# Nanobody variants against a tetratricopeptide repeat protein

Target, a tetratricopeptide repeat protein: MDIRSAKLLLESGDLDGARKQLLEIVERDPSSERAWLLLVGLGFRTNDANLSLQALRQLEKIRPRDAFVVSGLVDCLIQLERYGEAKEVIRAFSDAAVPGTPAHDTVLQEHRRALQFINDRLEAAGKSSGSP

Starting nanobody: EVQLVESGGGLVQPGGSLRLSCAASGFTFGPNIYIGWVRRAPGKGEELVARIGLIDALTYYADSVKGRFTISADISKNTAYLQMNSLRVEDTAVYYCAREAYSKALGRTLEIWGQGTLVTVSS

Here is the predicted structure of the unmutated complex.
Amino acid sequence: MDIRSAKLLLESGDLDGARKQLLEIVERDPSSERAWLLLVGLGFRTNDANLSLQALRQLEKIRPRDAFVVSGLVDCLIQLERYGEAKEVIRAFSDAAVPGTPAHDTVLQEHRRALQFINDRLEAAGKSSGSP
Amino acid sequence: EVQLVESGGGLVQPGGSLRLSCAASGFTFGPNIYIGWVRRAPGKGEELVARIGLIDALTYYADSVKGRFTISADISKNTAYLQMNSLRVEDTAVYYCAREAYSKALGRTLEIWGQGTLVTVSS
């Protein structure tokens, strides 16, 4: 099994076949960045946030503090309503970021919007559950 | 502010080449984002010309441009590109860069358009 075969299945729309092959590839080689990237994309295409999250956690080990990976982690955790974990990912990235660069400022802006969304959802959930 | 800014349009003769750029500002290219190029010619509707998934680099091309146009992205520069080769008169259109994303949680819009850049192919 190789990446080329899995990509052909993705391109042809055989998403179940691609999933099976990609999972076999990462089982044999957990350091395969390309296979994990394809699994993230597959999870997004199939509305399977748990698959994307699993793959992004592995990519985080390969690319520590990567803004691209962190953005995906936050998205998946919010989609799964795992808001505490999403906040922790945001905090950890902010703590490690190099202040004063334009990329840092843009990412902080995105994270502020994500925190606002999370806080709004937590407040709405409190009202729905009868929380004071 | 979240924006896409196109550049690189202009007047070119048939058979010529142009490279369009689409620079993002106010957001970072992320793994659940697709970048596309859409064109609108006089008297015709919108046509999705090319599209790239940022996470997996999987591409789509309209049959009318396949083999002649190439879409790419440089995540570190927050920029996508459309290389247009072997241009034809029927490629004349306003070309728009567009963003599509699967998550609404971060305040991202499902559709952001640039102002468009005019490509005119004429002898």

All structures and binding changes came from computational modelling of the interface, not from measurement.

## The CDR2 loop

The first step introduced L58->N into the binder (numbered sequentially along each chain), and the predicted complex was weaker. L58 had rested against target L10, and the variant could not be placed reliably. Loss of a hydrophobic contact was a plausible cause, and the starting design remained the parent.

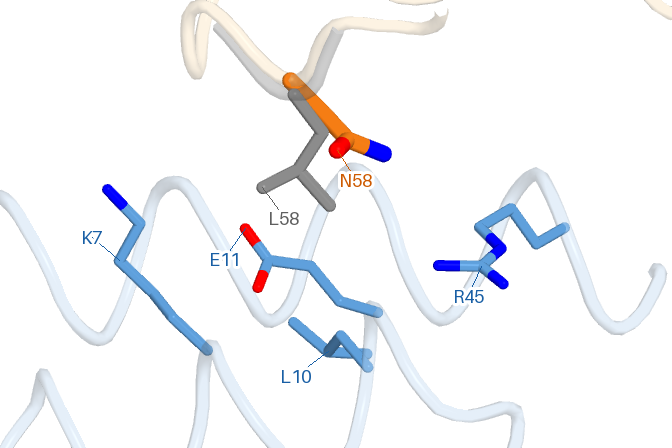
L58->N laid onto the parent's pose, with the old side chain gray, the new one orange and target K7, L10, E11 and R45 blue. The close-ups each come from a single predicted structure, whose polar contacts are dashed; only those that persist from model to model count as bonds in the text.

With I55->V, the modelled grip on the target tightened greatly. I55 had contacted target L37, V40, G41 and F68, whereas valine kept only V40 and F68, and binder D56 gained a backbone hydrogen bond to target R34. Being one carbon smaller, valine may have let the loop settle better against this hydrophobic patch. The variant became the parent.

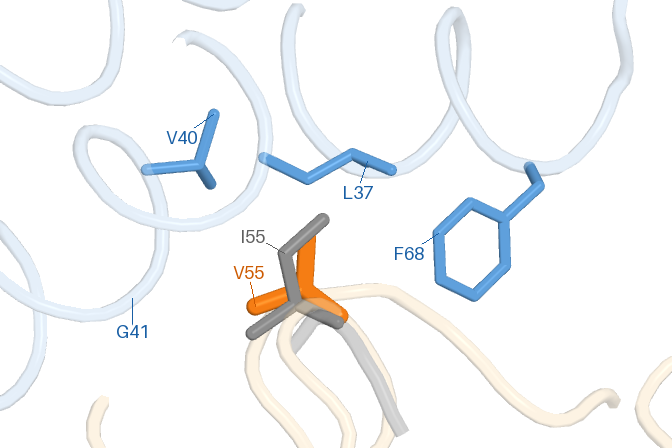
I55->V with target L37, V40, G41 and F68.

Introducing L58->V left the predicted affinity about the same. Valine retained leucine's contacts with target K7 and L10 and exchanged L38 for E11. Binder A57 and T59 gained hydrogen bonds to target K7 and E11, respectively, while binder D56 lost its bond to target R34. These changes apparently balanced, and L58 was kept.

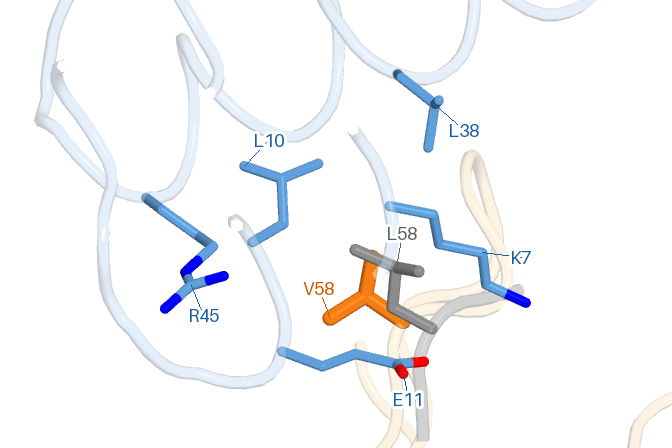
L58->V with target K7, L10, E11 and L38.

The G53->L mutation seemed to help predicted binding. Glycine had made no steady contact, whereas leucine lay against target G41 and R45, probably filling space left open by the target's own glycine. Binder V55 also reached target F44, and binder D56 formed a salt bridge with target R45. In CDR3, A105 lost contact with target I78, and R108 lost its salt bridge to target D75. The mutation was carried forward.

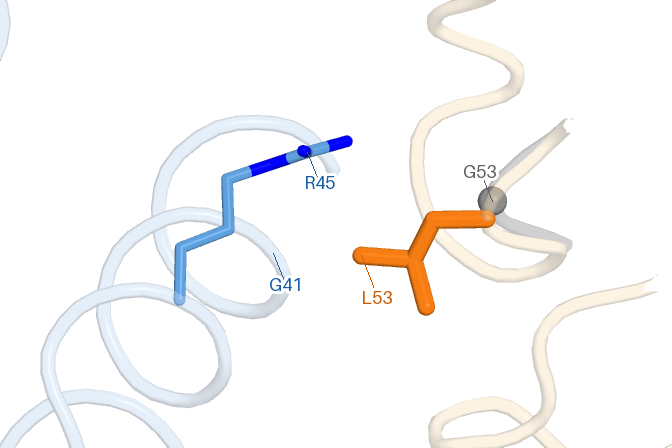
G53->L with target G41 and R45.

## The CDR3 loop

When E111->R was introduced, the computed complex was tighter. Neither side chain touched the target consistently, so the contacts did not explain the gain. The parent now carried V55, L53 and R111.

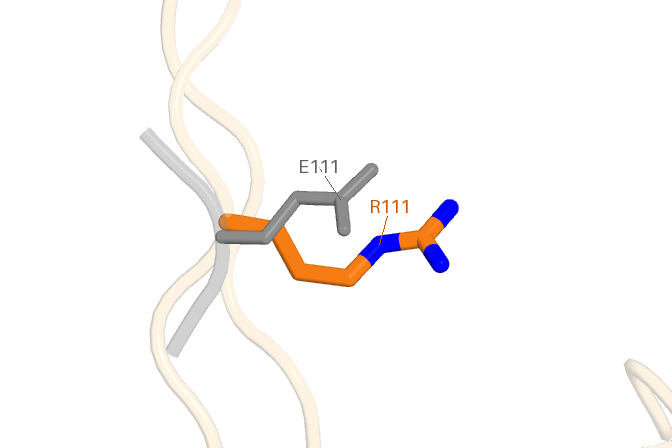
E111->R, with no target residue close enough to be drawn.

## CDR2 and CDR1 near target F68 and E110

The predicted grip of the V55->I variant loosened. Isoleucine preserved valine's contacts with target V40, F44 and F68 and added L37. Valine had now outranked isoleucine in two backgrounds despite touching less of the target, which suggested that fit mattered more here than added surface. V55 stayed.

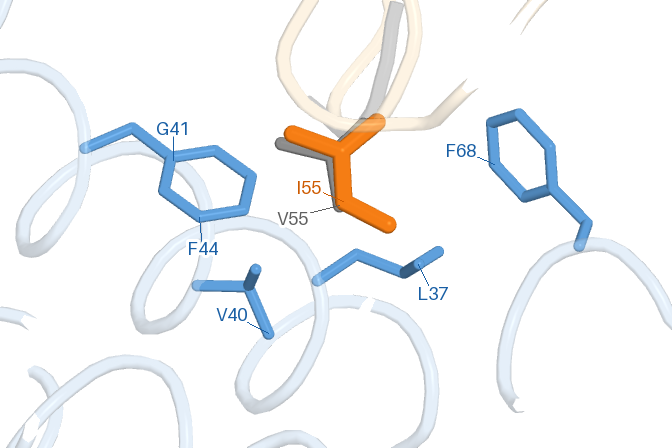
V55->I with target L37, V40, F44 and F68.

Introducing F27->Y into CDR1 lowered the predicted affinity. F27 had only grazed target T106 and E110, while tyrosine lay more fully against E110. The added hydroxyl formed no evident hydrogen bond to the target, but the contacts gave no clear reason for the decline. The parent was unchanged.

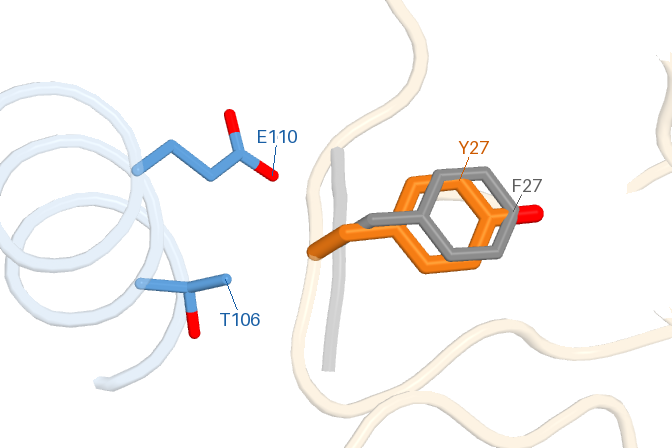
F27->Y with target T106 and E110.

The P31->W mutation appeared to hurt badly in the model. Proline had sat against target F68, S71 and G72; tryptophan kept F68 but otherwise reached toward L37, L56, R63 and V69 of the target. Binder L54 and V55 both lost target F68, and binder T28 lost target V107. The large ring probably displaced its neighbours in both loops, and it was not retained.

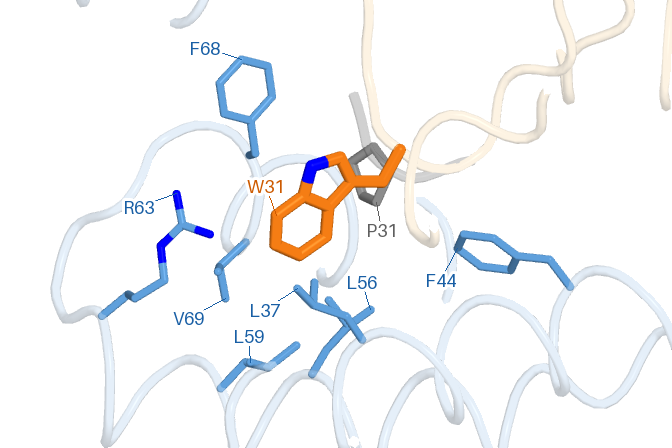
P31->W with target L37, L56, R63, F68 and V69.

## CDR2 and CDR1 near target R45 and D75

When D56->Y was introduced into CDR2, the predicted complex was much weaker. Aspartate had touched target L38, made a backbone hydrogen bond to R34 and formed a salt bridge with R45. Tyrosine contacted target L10, L38 and G41 but lacked the R34 bond and offered R45 only a hydrogen bond. Binder L53 and L54 also lost target G41 and F68, respectively. New packing, here and elsewhere, apparently could not replace these interactions, and D56 was kept.

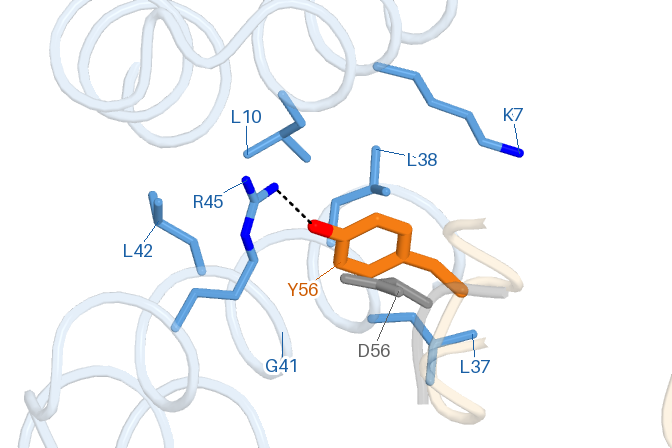
D56->Y with target L10, L38, G41 and R45.

In the next step, N32->D in CDR1, the modelled grip loosened sharply. Both side chains rested on target F44, but aspartate brought a negative charge close to target D75, and binder K104 lost contact with target F117. Because asparagine and aspartate are nearly the same shape, charge repulsion was the likeliest cause. The parent retained N32.

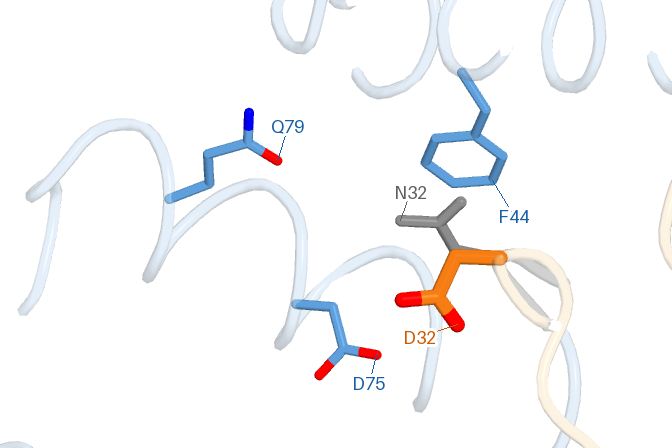
N32->D with target F44, D75 and Q79.

Introducing L58->N, this time into the current parent, lowered the computed affinity. Leucine had covered target L10 and L38, whereas asparagine merely brushed R45. The salt bridge from binder D56 to target R45 disappeared, although binder G26 gained a backbone hydrogen bond to target R113. Together with the earlier steps at this position, the result suggested a need for a nonpolar side chain, and L58 stayed.

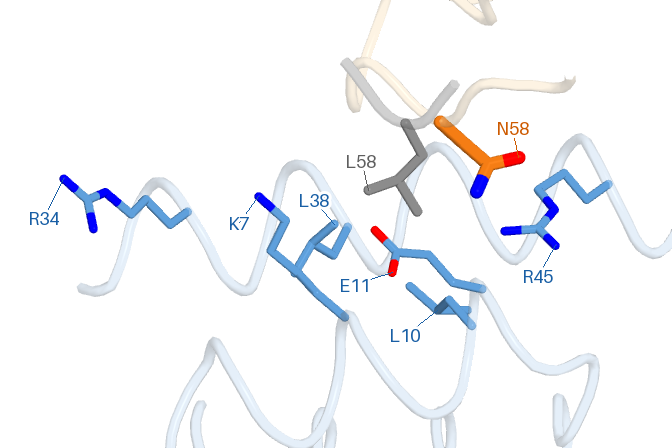
L58->N with target L10, L38 and R45.

The D56->E mutation seemed to hurt predicted binding severely. Glutamate still touched target L38 but made neither the backbone hydrogen bond to R34 nor the salt bridge with R45. Binder L54, V55 and L58 lost target F68, F44 and L38, respectively. Since the charge was unchanged, the extra methylene probably disturbed the fit of the whole loop. The mutation was dropped.

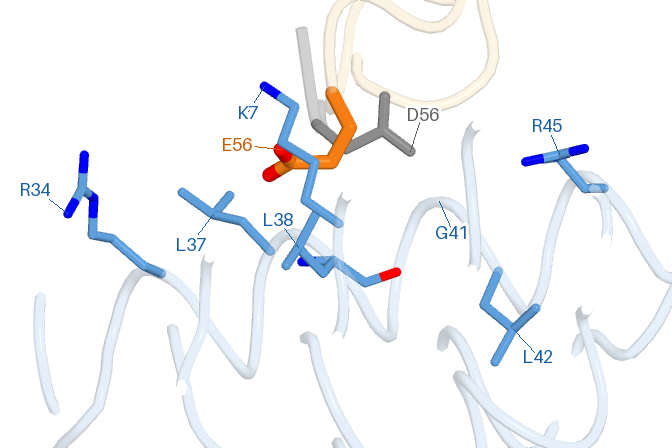
D56->E with target R34, L38 and R45.

With D56->K, the computed complex was far weaker. No reliable binding arrangement emerged, so the new contacts could not be assigned. Lysine would have put a long, positive side chain where aspartate had paired with target R45, presumably turning attraction into repulsion. The parent again kept D56.

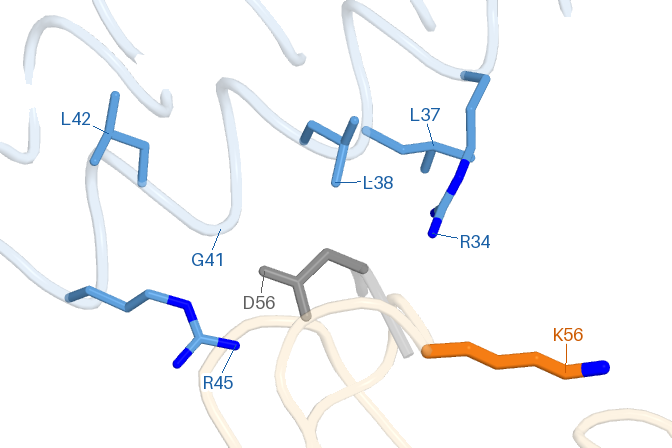
D56->K laid onto the parent's pose, with target R34, L38 and R45.

## The surface around target F68

Introducing G30->L into CDR1 greatly lowered the predicted affinity. Like glycine, leucine only skimmed target F68 and S71. Binder P31 gained target F44 but lost S71, binder T28 lost a hydrogen bond to target E110, and binder L54 came away from target F68. Glycine may have allowed a loop shape that leucine could not adopt, and it was retained.

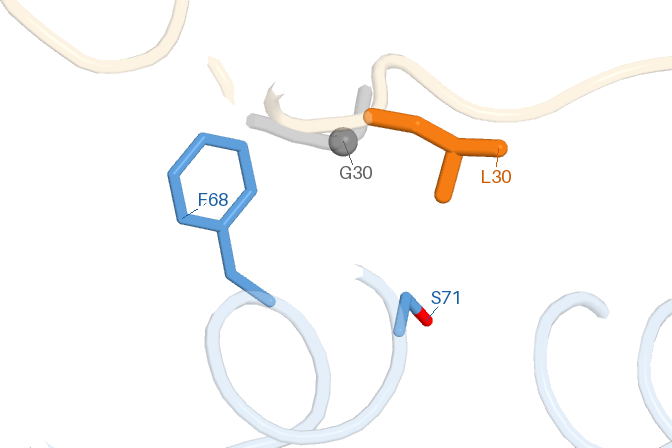
G30->L with target F68 and S71.

The V55->W mutation in CDR2 appeared to do great harm to modelled binding. Tryptophan kept valine's contacts with target V40, F44 and F68, added target L37, L56, L59 and V69, and hydrogen-bonded to the L37 backbone. However, binder D56 lost its bond to target R34, and binder L54 and T28 lost target F68 and V107, respectively. As with isoleucine, extra bulk seemed to worsen the fit, and V55 stayed.

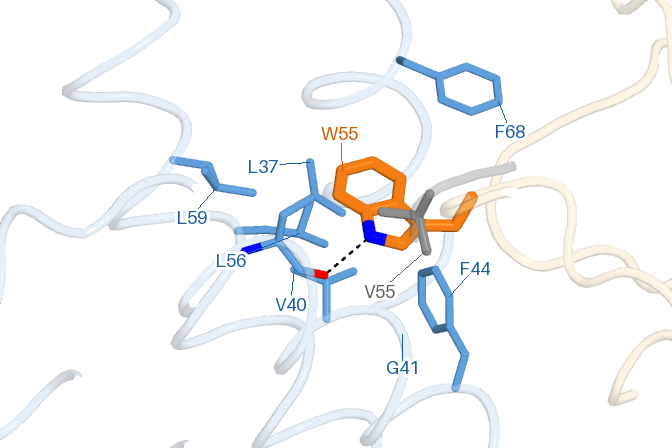
V55->W with target L37, V40, F44, L56, L59 and F68.

When P31->Y was introduced into CDR1, the predicted complex was much weaker. Tyrosine kept proline's contacts with target F68 and G72, lost S71, and added V40, F44, D75 and C76. Binder L54, V55 and K104 lost target F68, F44 and I78, respectively. Like tryptophan at this position, it seemed to gain contacts at its neighbours' expense, and it was not carried forward.

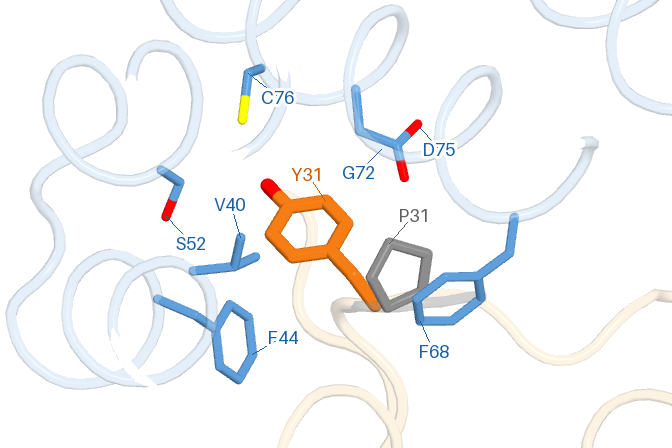
P31->Y with target V40, F44, F68, G72, D75 and C76.

## The whole interface

The best design combined G53->L, I55->V and E111->R and was predicted to bind far better than the starting nanobody, with a confidently modelled interface.

Final sequence: EVQLVESGGGLVQPGGSLRLSCAASGFTFGPNIYIGWVRRAPGKGEELVARILLVDALTYYADSVKGRFTISADISKNTAYLQMNSLRVEDTAVYYCAREAYSKALGRTLRIWGQGTLVTVSS

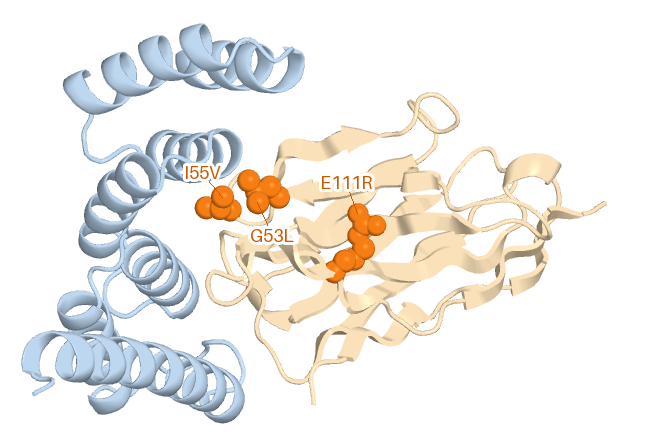
The final complex, with the target pale blue, the binder pale orange and the side chains from G53->L, I55->V and E111->R as orange spheres.

The predictions favored a CDR2 that fitted the target's hydrophobic helical surface with aliphatic side chains of modest size. This meant leucine at binder position 53 against target G41 and R45, valine at 55 against target V40, F44 and F68, and leucine or valine at 58 beside target L10. At binder position 56 they favored aspartate, whose charge and length both seemed to suit target R45.

In CDR1, the model preferred phenylalanine at 27, glycine at 30, compact proline at 31 and neutral asparagine at 32. It also preferred arginine to glutamate at 111 in CDR3, without a direct contact. Several other binder residues supported the interface but were not varied: T28 hydrogen-bonded to target E110, L54 and framework I75 lay against target F68, and Y102, K104 and A105 together covered target I78, Q79, E81 and F117.

The predictions argued against a polar asparagine at binder position 58, a negative charge near target D75, longer side chains at 56, and added bulk at 30, 31 or 55. A larger side chain was favored at 53, where it apparently filled open space, but not where it cost neighbouring residues their hold on target F68.